Engineer: The target is a RidA family protein from the Terrabacteria group, and the binder is an antibody Fv, numbered sequentially along each chain.
Target sequence: MPLEDKATRLRIMREIAKYDMDTSLMNCSVINGVVYIDGRVSPMRSAGAPTDLRRVFENLEDTFRGMRDIQDVVIAVAYDTS
Starting heavy-chain and light-chain sequences: VH: EVQLQQSGAELVKPGASVKLSCTASGFTFTNYFIHWVKQRPEQGLEWIGRIDLYLGITKYDPKFQGKATITADTSSNSAYLQLSSLTSEDTAVYYCSREYSGDPDDYWGQGTLVTVSA VL: DIQMTQSPSSLSASLGGKVTITCKASQDVGELLAWYQHKPGKGPRLLIHYGSILHPGIPSRFSGSGSGRDYSFSISNLEPEDIATYYCLQEGYSPTFGGGTKLEIK

Folding the sequences together gives this model.
Amino acid sequence: MPLEDKATRLRIMREIAKYDMDTSLMNCSVINGVVYIDGRVSPMRSAGAPTDLRRVFENLEDTFRGMRDIQDVVIAVAYDTS
Amino acid sequence: EVQLQQSGAELVKPGASVKLSCTASGFTFTNYFIHWVKQRPEQGLEWIGRIDLYLGITKYDPKFQGKATITADTSSNSAYLQLSSLTSEDTAVYYCSREYSGDPDDYWGQGTLVTVSA
Amino acid sequence: DIQMTQSPSSLSASLGGKVTITCKASQDVGELLAWYQHKPGKGPRLLIHYGSILHPGIPSRFSGSGSGRDYSFSISNLEPEDIATYYCLQEGYSPTFGGGTKLEIK
Repeated sequence: MPLEDKATRLRIMREIAKYDMDTSLMNCSVINGVVYIDGRVSPMRSAGAPTDLRRVFENLEDTFRGMRDIQDVVIAVAYDTS
Repeated sequence: EVQLQQSGAELVKPGASVKLSCTASGFTFTNYFIHWVKQRPEQGLEWIGRIDLYLGITKYDPKFQGKATITADTSSNSAYLQLSSLTSEDTAVYYCSREYSGDPDDYWGQGTLVTVSA
Repeated sequence: DIQMTQSPSSLSASLGGKVTITCKASQDVGELLAWYQHKPGKGPRLLIHYGSILHPGIPSRFSGSGSGRDYSFSISNLEPEDIATYYCLQEGYSPTFGGGTKLEIK
């Protein structure tokens, strides 16, 4: 992974990590500035954990599209309900 | 120019509550996180929690659950840290910091000293 | 809950020398680890983010490395202004500071 894409991926992962969500089955890659996020995301039971994961990822997508050096964002995650 | 201005020092009695403020200028207050950090000389830095200013979601370190309440008022560009049931262990300098989503952040307020004394 | 073990808790070193500080996380933090400098009367100062990336304006004598659970931070060519307390901060989960390392220069 090129250094720029690795740095971008870490930046993406840091933003996702701000929310209490189970991302153990989620995948994130960055190729030539294009962010790909897929796999599965599940809710957590901790205090303060979001219940509307789709809304969280809609906000995250807007945030990512506003970042410098991101050319495009493709989010295709499945949201588990439990 | 980005600035975070914190409220002045507090001298308070055990059992009371205090509310600290952090006022931002030089950026739009939405789309950011505000973090609060406690600093005691002998115990170092402790992350208290943060607030997502867009979604309104807060997160706290478990040690501060029930002790700390973080709120924000975007119309005044301010975030607040309320500390309840004060004890001598709450005597510390409290810092706020701004985190813009996606960028490394190095904007900190000047700190607010809280002294809990009988 | 993530535990951060920072070592050593204090250091004494000579001007022009080199020091190394380590942080070990109780879980893999995915290189989401930062290093801060803190001096009395001032807010903390970010030095290194994402384990190894130097923050803009920070001298190259500061460096970081590591992955997974194990991270190192070094200062070479020590100068008097480096007298401070240094902290790691993991951001892969609920942020957690290490216990800090107080650096003194003889």
All structures and outcomes here are computed, not measured: each change in binding reflects how a structure prediction model scores that variant's interface. In round one, what's the binding verdict on heavy-chain Arg50Glu?

Analyst: Indifferent: no real change in predicted binding, so the starting design stays the current lead. Arg50 sits in CDR-H2, where its side chain hydrogen-bonds to the backbone of the target's Lys18 and lies against that residue. Glu50 instead forms a salt bridge with the target's Lys6. Reversing the charge probably swaps one workable partner for another on a lysine-rich surface. The antibody also settles into a different pose, so this isn't a clean one-for-one comparison.

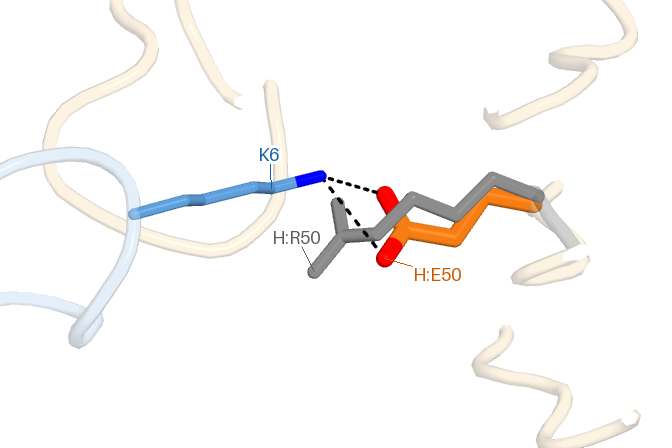
Heavy-chain Arg50Glu, with the old side chain in gray, the new one in orange and the target's Lys6 in blue; the old binder is laid onto the new pose. Throughout, dashed lines are the polar contacts of just the one model drawn; the discussion ignores those that don't recur across predictions.

Engineer: Next is light-chain Leu32Gln. Is it something I'd regret ordering, binding-wise?

Analyst: Not really; predicted binding is unchanged, and the current lead stays as it was. Leu32, in CDR-L1, makes greasy contact with the target's Leu10, Met13 and Arg14. Gln32 keeps its contact with Arg14 and adds a side-chain hydrogen bond to the backbone of Leu10, but no longer rests on Met13. The likely reading is that polar contact makes up for lost hydrophobic contact.

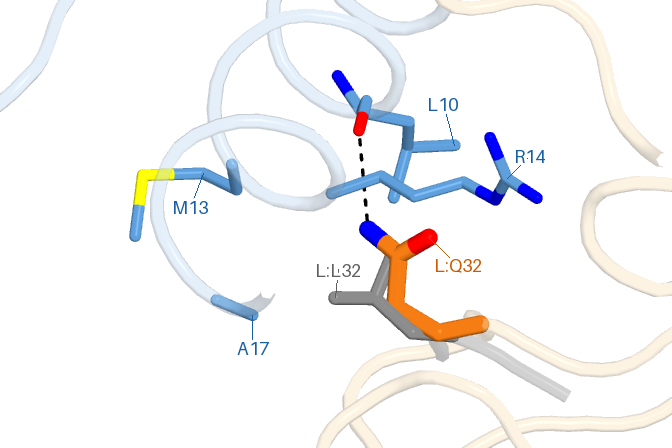
Light-chain Leu32Gln, shown with the target's Leu10, Met13, Arg14 and Ala17.

Engineer: If you tried light-chain Glu91Leu in the binder, what outcome for binding would you anticipate?

Analyst: A decline, by prediction, so it isn't carried forward. Glu91 is in CDR-L3, and its negative side chain forms a salt bridge with the target's Arg14. Leu91 still lies against Arg14, and its backbone hydrogen-bonds to it, but leucine has no charge to offer. Losing that charge pairing is the probable cause.

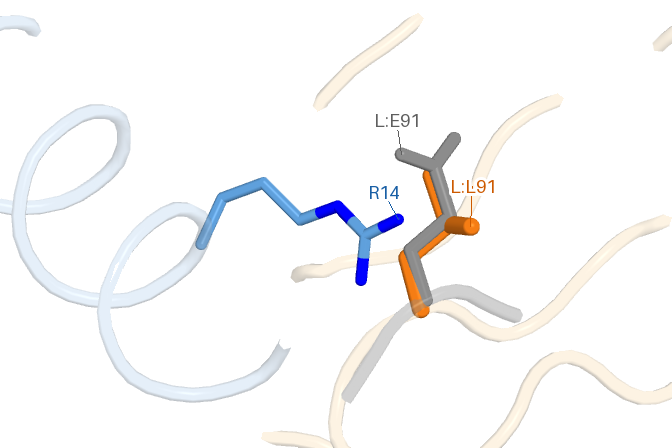
Light-chain Glu91Leu, shown with the target's Arg14.

Engineer: Same position, different side chain: if the light-chain Glu91His variant were made, would it lose grip on the target?

Analyst: Yes, its grip is predicted to loosen, and by a large margin. The current lead stands. Glu91's salt bridge with the target's Arg14 is what the lead has here; for His91 the model can't settle on a trustworthy arrangement, so there are no new contacts to read. Histidine can't supply the negative charge that arginine favors, which probably hurts. That alone doesn't explain why the fall is so much steeper than with leucine.

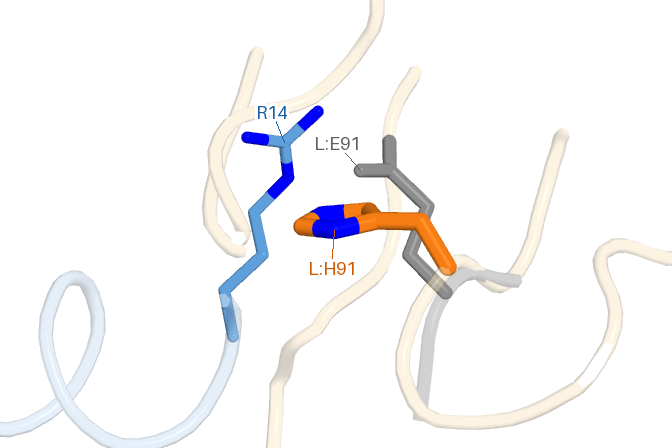
Light-chain Glu91His, laid onto the earlier design's pose, with the target's Arg14.

Engineer: And light-chain Glu91Asn, is that an upgrade over the running best for binding?

Analyst: No, it's a predicted downgrade, and the lead keeps Glu91. Asn91 resembles the leucine variant: it stays against the target's Arg14 and hydrogen-bonds to it through its own backbone, but the salt bridge is gone. Asparagine is polar yet uncharged, so polarity alone seems a poor substitute for glutamate's charge. Heavy-chain Lys59 also loses its packing against the target's Asp20, which may contribute.

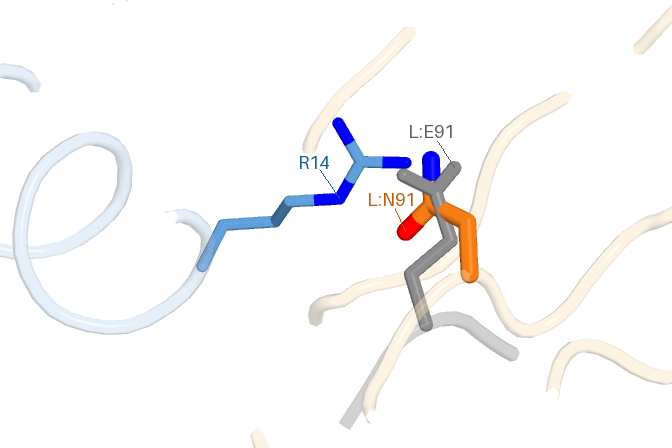
Light-chain Glu91Asn, shown with the target's Arg14.

Engineer: Back to CDR-H2. What's the binding verdict on heavy-chain Tyr54Phe?

Analyst: Indifferent: the model expects no real change, and the lead is untouched. Tyr54 rests on the target's Asn59. Phe54, which lacks the hydroxyl, has no lasting contact with the target. Since losing the contact costs nothing noticeable, Tyr54 probably contributes little here.

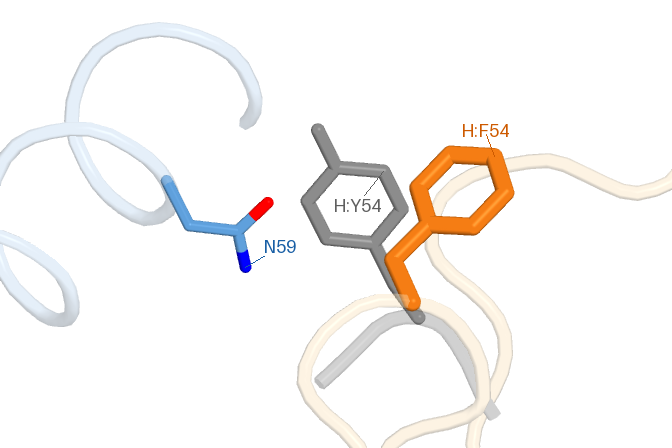
Heavy-chain Tyr54Phe, shown with the target's Asn59.

Engineer: Is heavy-chain Asp52Glu something I'd regret ordering, binding-wise?

Analyst: Not really; binding is predicted to hold steady, with the current lead retained. Asp52, also in CDR-H2, hydrogen-bonds to the target's Tyr19. Glu52 is one carbon longer and lies against Tyr19 instead, while neighboring heavy-chain Leu55 gives up its own contact with that tyrosine. The substitution keeps the negative charge and stays in touch with Tyr19, which may be why the change is tolerated.

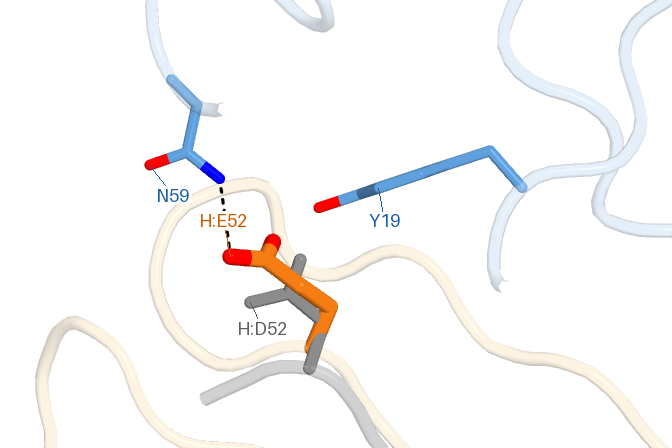
Heavy-chain Asp52Glu, shown with the target's Tyr19 and Asn59.

Engineer: If you tried heavy-chain Ser101Lys in the binder, what outcome for binding would you anticipate?

Analyst: An improvement, by prediction, and this variant becomes the current lead. Ser101, in CDR-H3, only grazes the target's Glu15, Lys18 and Thr63. Lys101 forms hydrogen bonds with Tyr19 and Asn59, probably because its longer side chain reaches polar groups that serine can't. The surroundings shift too: the backbone of heavy-chain Leu55 gains a hydrogen bond to the target's Arg55, while heavy-chain Lys59 loses packing on Asp20 and light-chain Leu32 loses its contact with Met13.

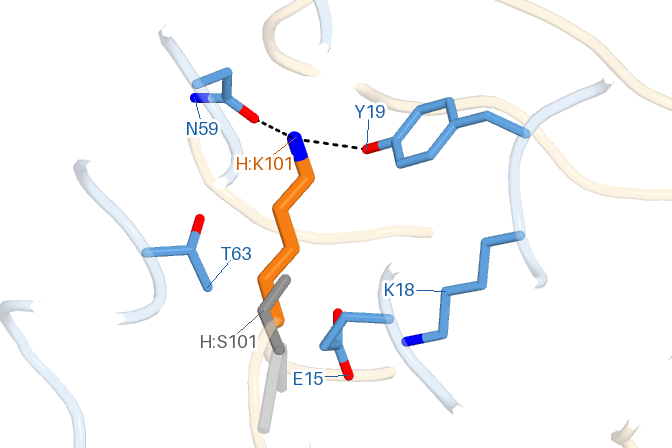
Heavy-chain Ser101Lys, shown with the target's Glu15, Lys18, Tyr19, Asn59 and Thr63.

Engineer: So Lys101 is now in the lead. If the heavy-chain Phe33Asp variant were made on top of it, would it lose grip on the target?

Analyst: No, its grip is expected to stay about the same, so the lead keeps Phe33. That CDR-H1 residue lies against the target's Lys18 and Tyr19. Asp33 gives up the aromatic surface and forms a salt bridge with Lys18, a plausible trade of packing for charge. Nearby, heavy-chain Asp52 and Lys59 pick up contacts with Tyr19, Ala17 and Asp20, while Lys101 loses its hydrogen bond to Asn59.

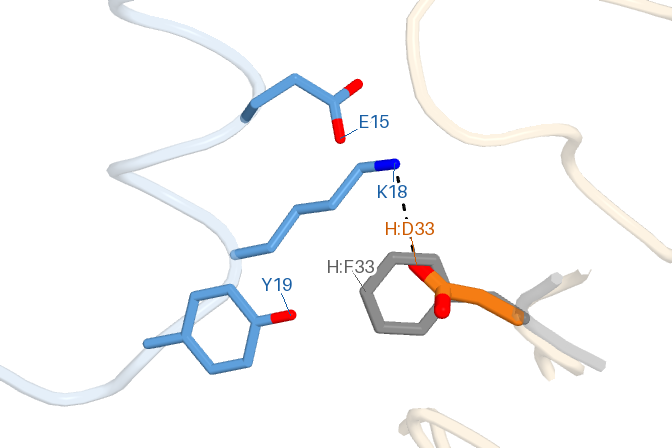
Heavy-chain Phe33Asp, shown with the target's Glu15, Lys18 and Tyr19.

Engineer: Is light-chain Gly30Leu an upgrade over the running best for binding?

Analyst: No, it's a sideways move in the predictions, and the lead doesn't change. Gly30 sits in CDR-L1 at the fringe of the interface, just brushing the target's Leu10. Leu30 does no more than that, despite its larger hydrophobic side chain. Extra bulk presumably can't help where it finds no surface to cover.

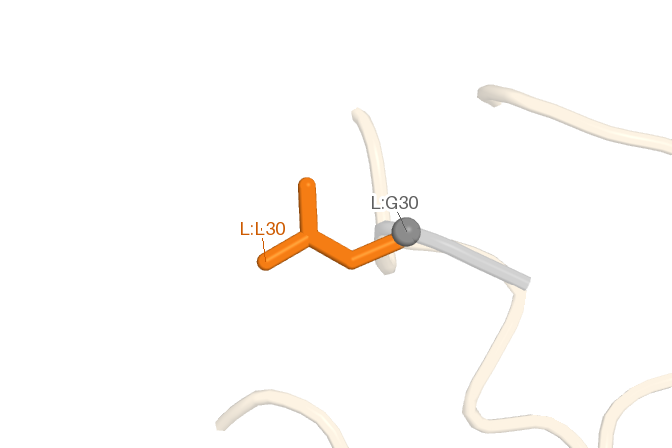
Light-chain Gly30Leu; no target residue is close enough to be drawn.

Engineer: Returning to position 52, what's the binding verdict on heavy-chain Asp52Gly?

Analyst: Unfavorable: much weaker predicted binding, so Asp52 stays. In the lead, Asp52 hydrogen-bonds to the target's Tyr19. Glycine has no side chain with which to replace that bond, whereas glutamate could still touch the tyrosine. This probably accounts for part of the drop, but the model gives no dependable placement for the glycine variant, so the contacts can't account for its full size.

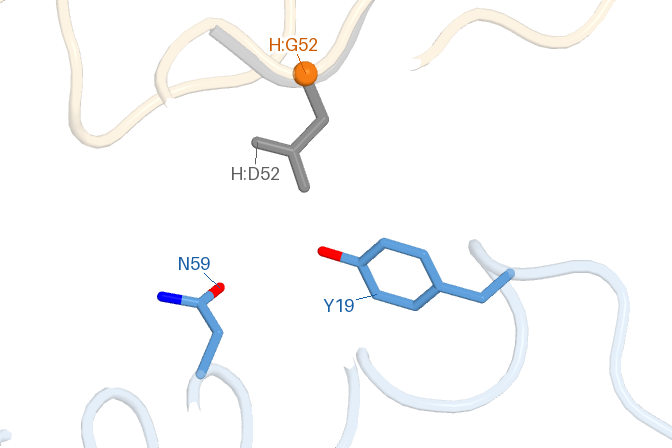
Heavy-chain Asp52Gly, laid onto the earlier design's pose, with the target's Tyr19 and Asn59.

Engineer: Is light-chain Leu32Ile something I'd regret ordering, binding-wise?

Analyst: No, it's predicted to improve binding, and it joins Lys101 in the new current lead. Leu32 in the previous lead touches the target's Leu10 and Arg14; Ile32 touches Met13 and Arg14. The two side chains are equally greasy and differ only in shape, so isoleucine's branching may suit this patch better. The contacts offer only modest support for that, since one hydrophobic neighbor replaces another and the backbone hydrogen bond from heavy-chain Leu55 to the target's Arg55 disappears.

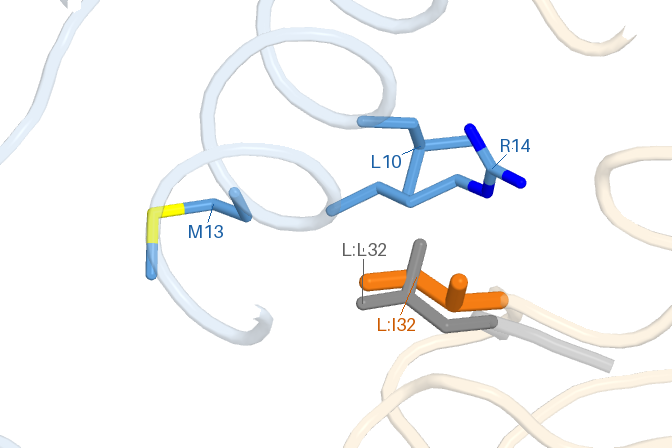
Light-chain Leu32Ile, shown with the target's Leu10, Met13 and Arg14.

Engineer: With Lys101 and Ile32 both in place, if you tried heavy-chain Phe33Trp, what outcome for binding would you anticipate?

Analyst: A decline, by prediction, and the lead keeps Phe33. Trp33 rests on the same target residues as phenylalanine did, Lys18 and Tyr19, so the direct contacts don't reveal a fault. Tryptophan's extra bulk may disturb its surroundings: heavy-chain Lys101 loses its hydrogen bond to Asn59. Light-chain Ile53 gains a contact with the target's Ala7, but evidently that isn't enough to compensate.

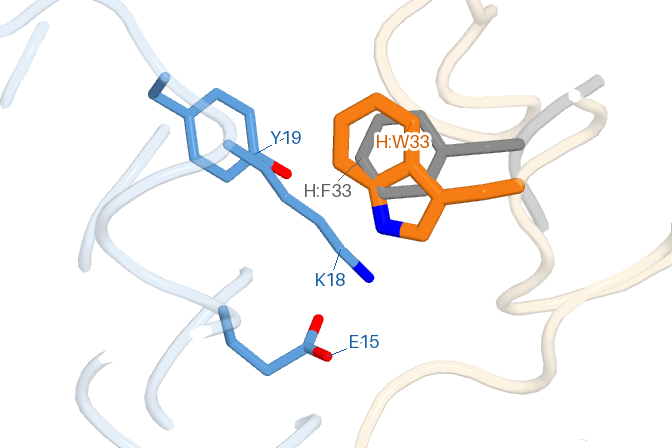
Heavy-chain Phe33Trp, shown with the target's Glu15, Lys18 and Tyr19.

Engineer: If the heavy-chain Tyr32Ser variant were made, would it lose grip on the target?

Analyst: No, its grip is predicted to tighten, and Ser32 enters the current lead alongside Lys101 and Ile32. Position 32 is in CDR-H1, next to Phe33, yet neither Tyr32 nor Ser32 has a lasting contact with the target. The benefit must therefore be indirect, if it is real, and the contacts don't show where it comes from.

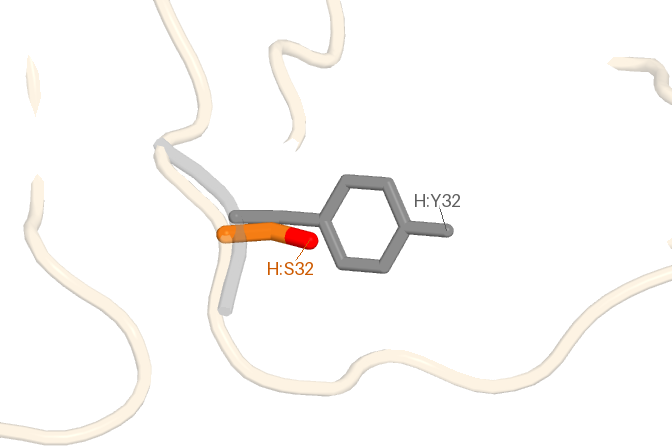
Heavy-chain Tyr32Ser; no target residue is close enough to be drawn.

Engineer: Is heavy-chain Phe33Tyr an upgrade over the running best for binding?

Analyst: No, it's another sideways move by prediction, and Phe33 remains. Tyr33 keeps the packing on the target's Lys18 and Tyr19 and adds hydrogen bonds to Glu15 and Tyr19. Those extra bonds bring no visible gain, perhaps because the aromatic ring already does most of what this position can offer.

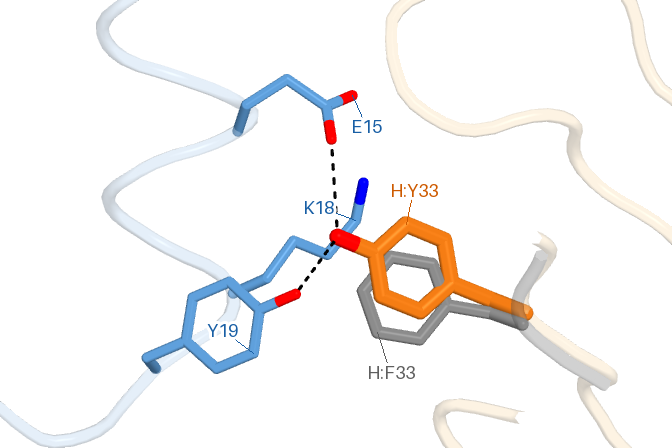
Heavy-chain Phe33Tyr, shown with the target's Glu15, Lys18 and Tyr19.

Engineer: Which design comes out on top overall?

Analyst: The one carrying heavy-chain Ser101Lys, light-chain Leu32Ile and heavy-chain Tyr32Ser. It is predicted to bind far better than the starting design, with a confidently modelled interface.
Final heavy-chain and light-chain sequences: VH: EVQLQQSGAELVKPGASVKLSCTASGFTFTNSFIHWVKQRPEQGLEWIGRIDLYLGITKYDPKFQGKATITADTSSNSAYLQLSSLTSEDTAVYYCSREYKGDPDDYWGQGTLVTVSA VL: DIQMTQSPSSLSASLGGKVTITCKASQDVGEILAWYQHKPGKGPRLLIHYGSILHPGIPSRFSGSGSGRDYSFSISNLEPEDIATYYCLQEGYSPTFGGGTKLEIK

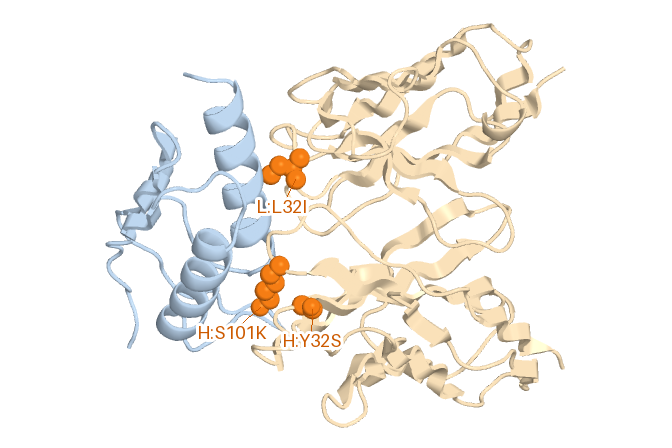
The whole final complex, with the target in pale blue, the binder in pale orange and the side chains that differ from the start as orange spheres.

Engineer: What does this target want from a binder?

Analyst: The predictions favor acidic side chains facing its basic helix residues. Light-chain position 91 is the clearest case: glutamate pairs with Arg14, and leucine, asparagine and histidine all fare worse. Heavy-chain Glu99 and light-chain Glu31 form similar salt bridges with the target's lysines and arginines, though neither was varied.

Around Tyr19 and Asn59, the binder needs polar reach. Heavy-chain position 52 favors an acid, aspartate or glutamate, and glycine is the one to avoid. At heavy-chain position 101, lysine is preferred to serine.

Light-chain position 32 favors isoleucine beside Met13 and Arg14, with leucine and glutamine roughly level behind it, though glutamine was tried in an earlier lead. Heavy-chain position 33 accepts phenylalanine, tyrosine or aspartate against Lys18, but tryptophan looks too large.

Other positions are more forgiving. Heavy-chain Tyr54 can become phenylalanine and light-chain Gly30 can become leucine without a predicted change. Heavy-chain Arg50 can become glutamate, but the pose shifts. Serine at heavy-chain position 32 is favored for reasons the contacts leave open, a reminder that a residue can matter without touching the target.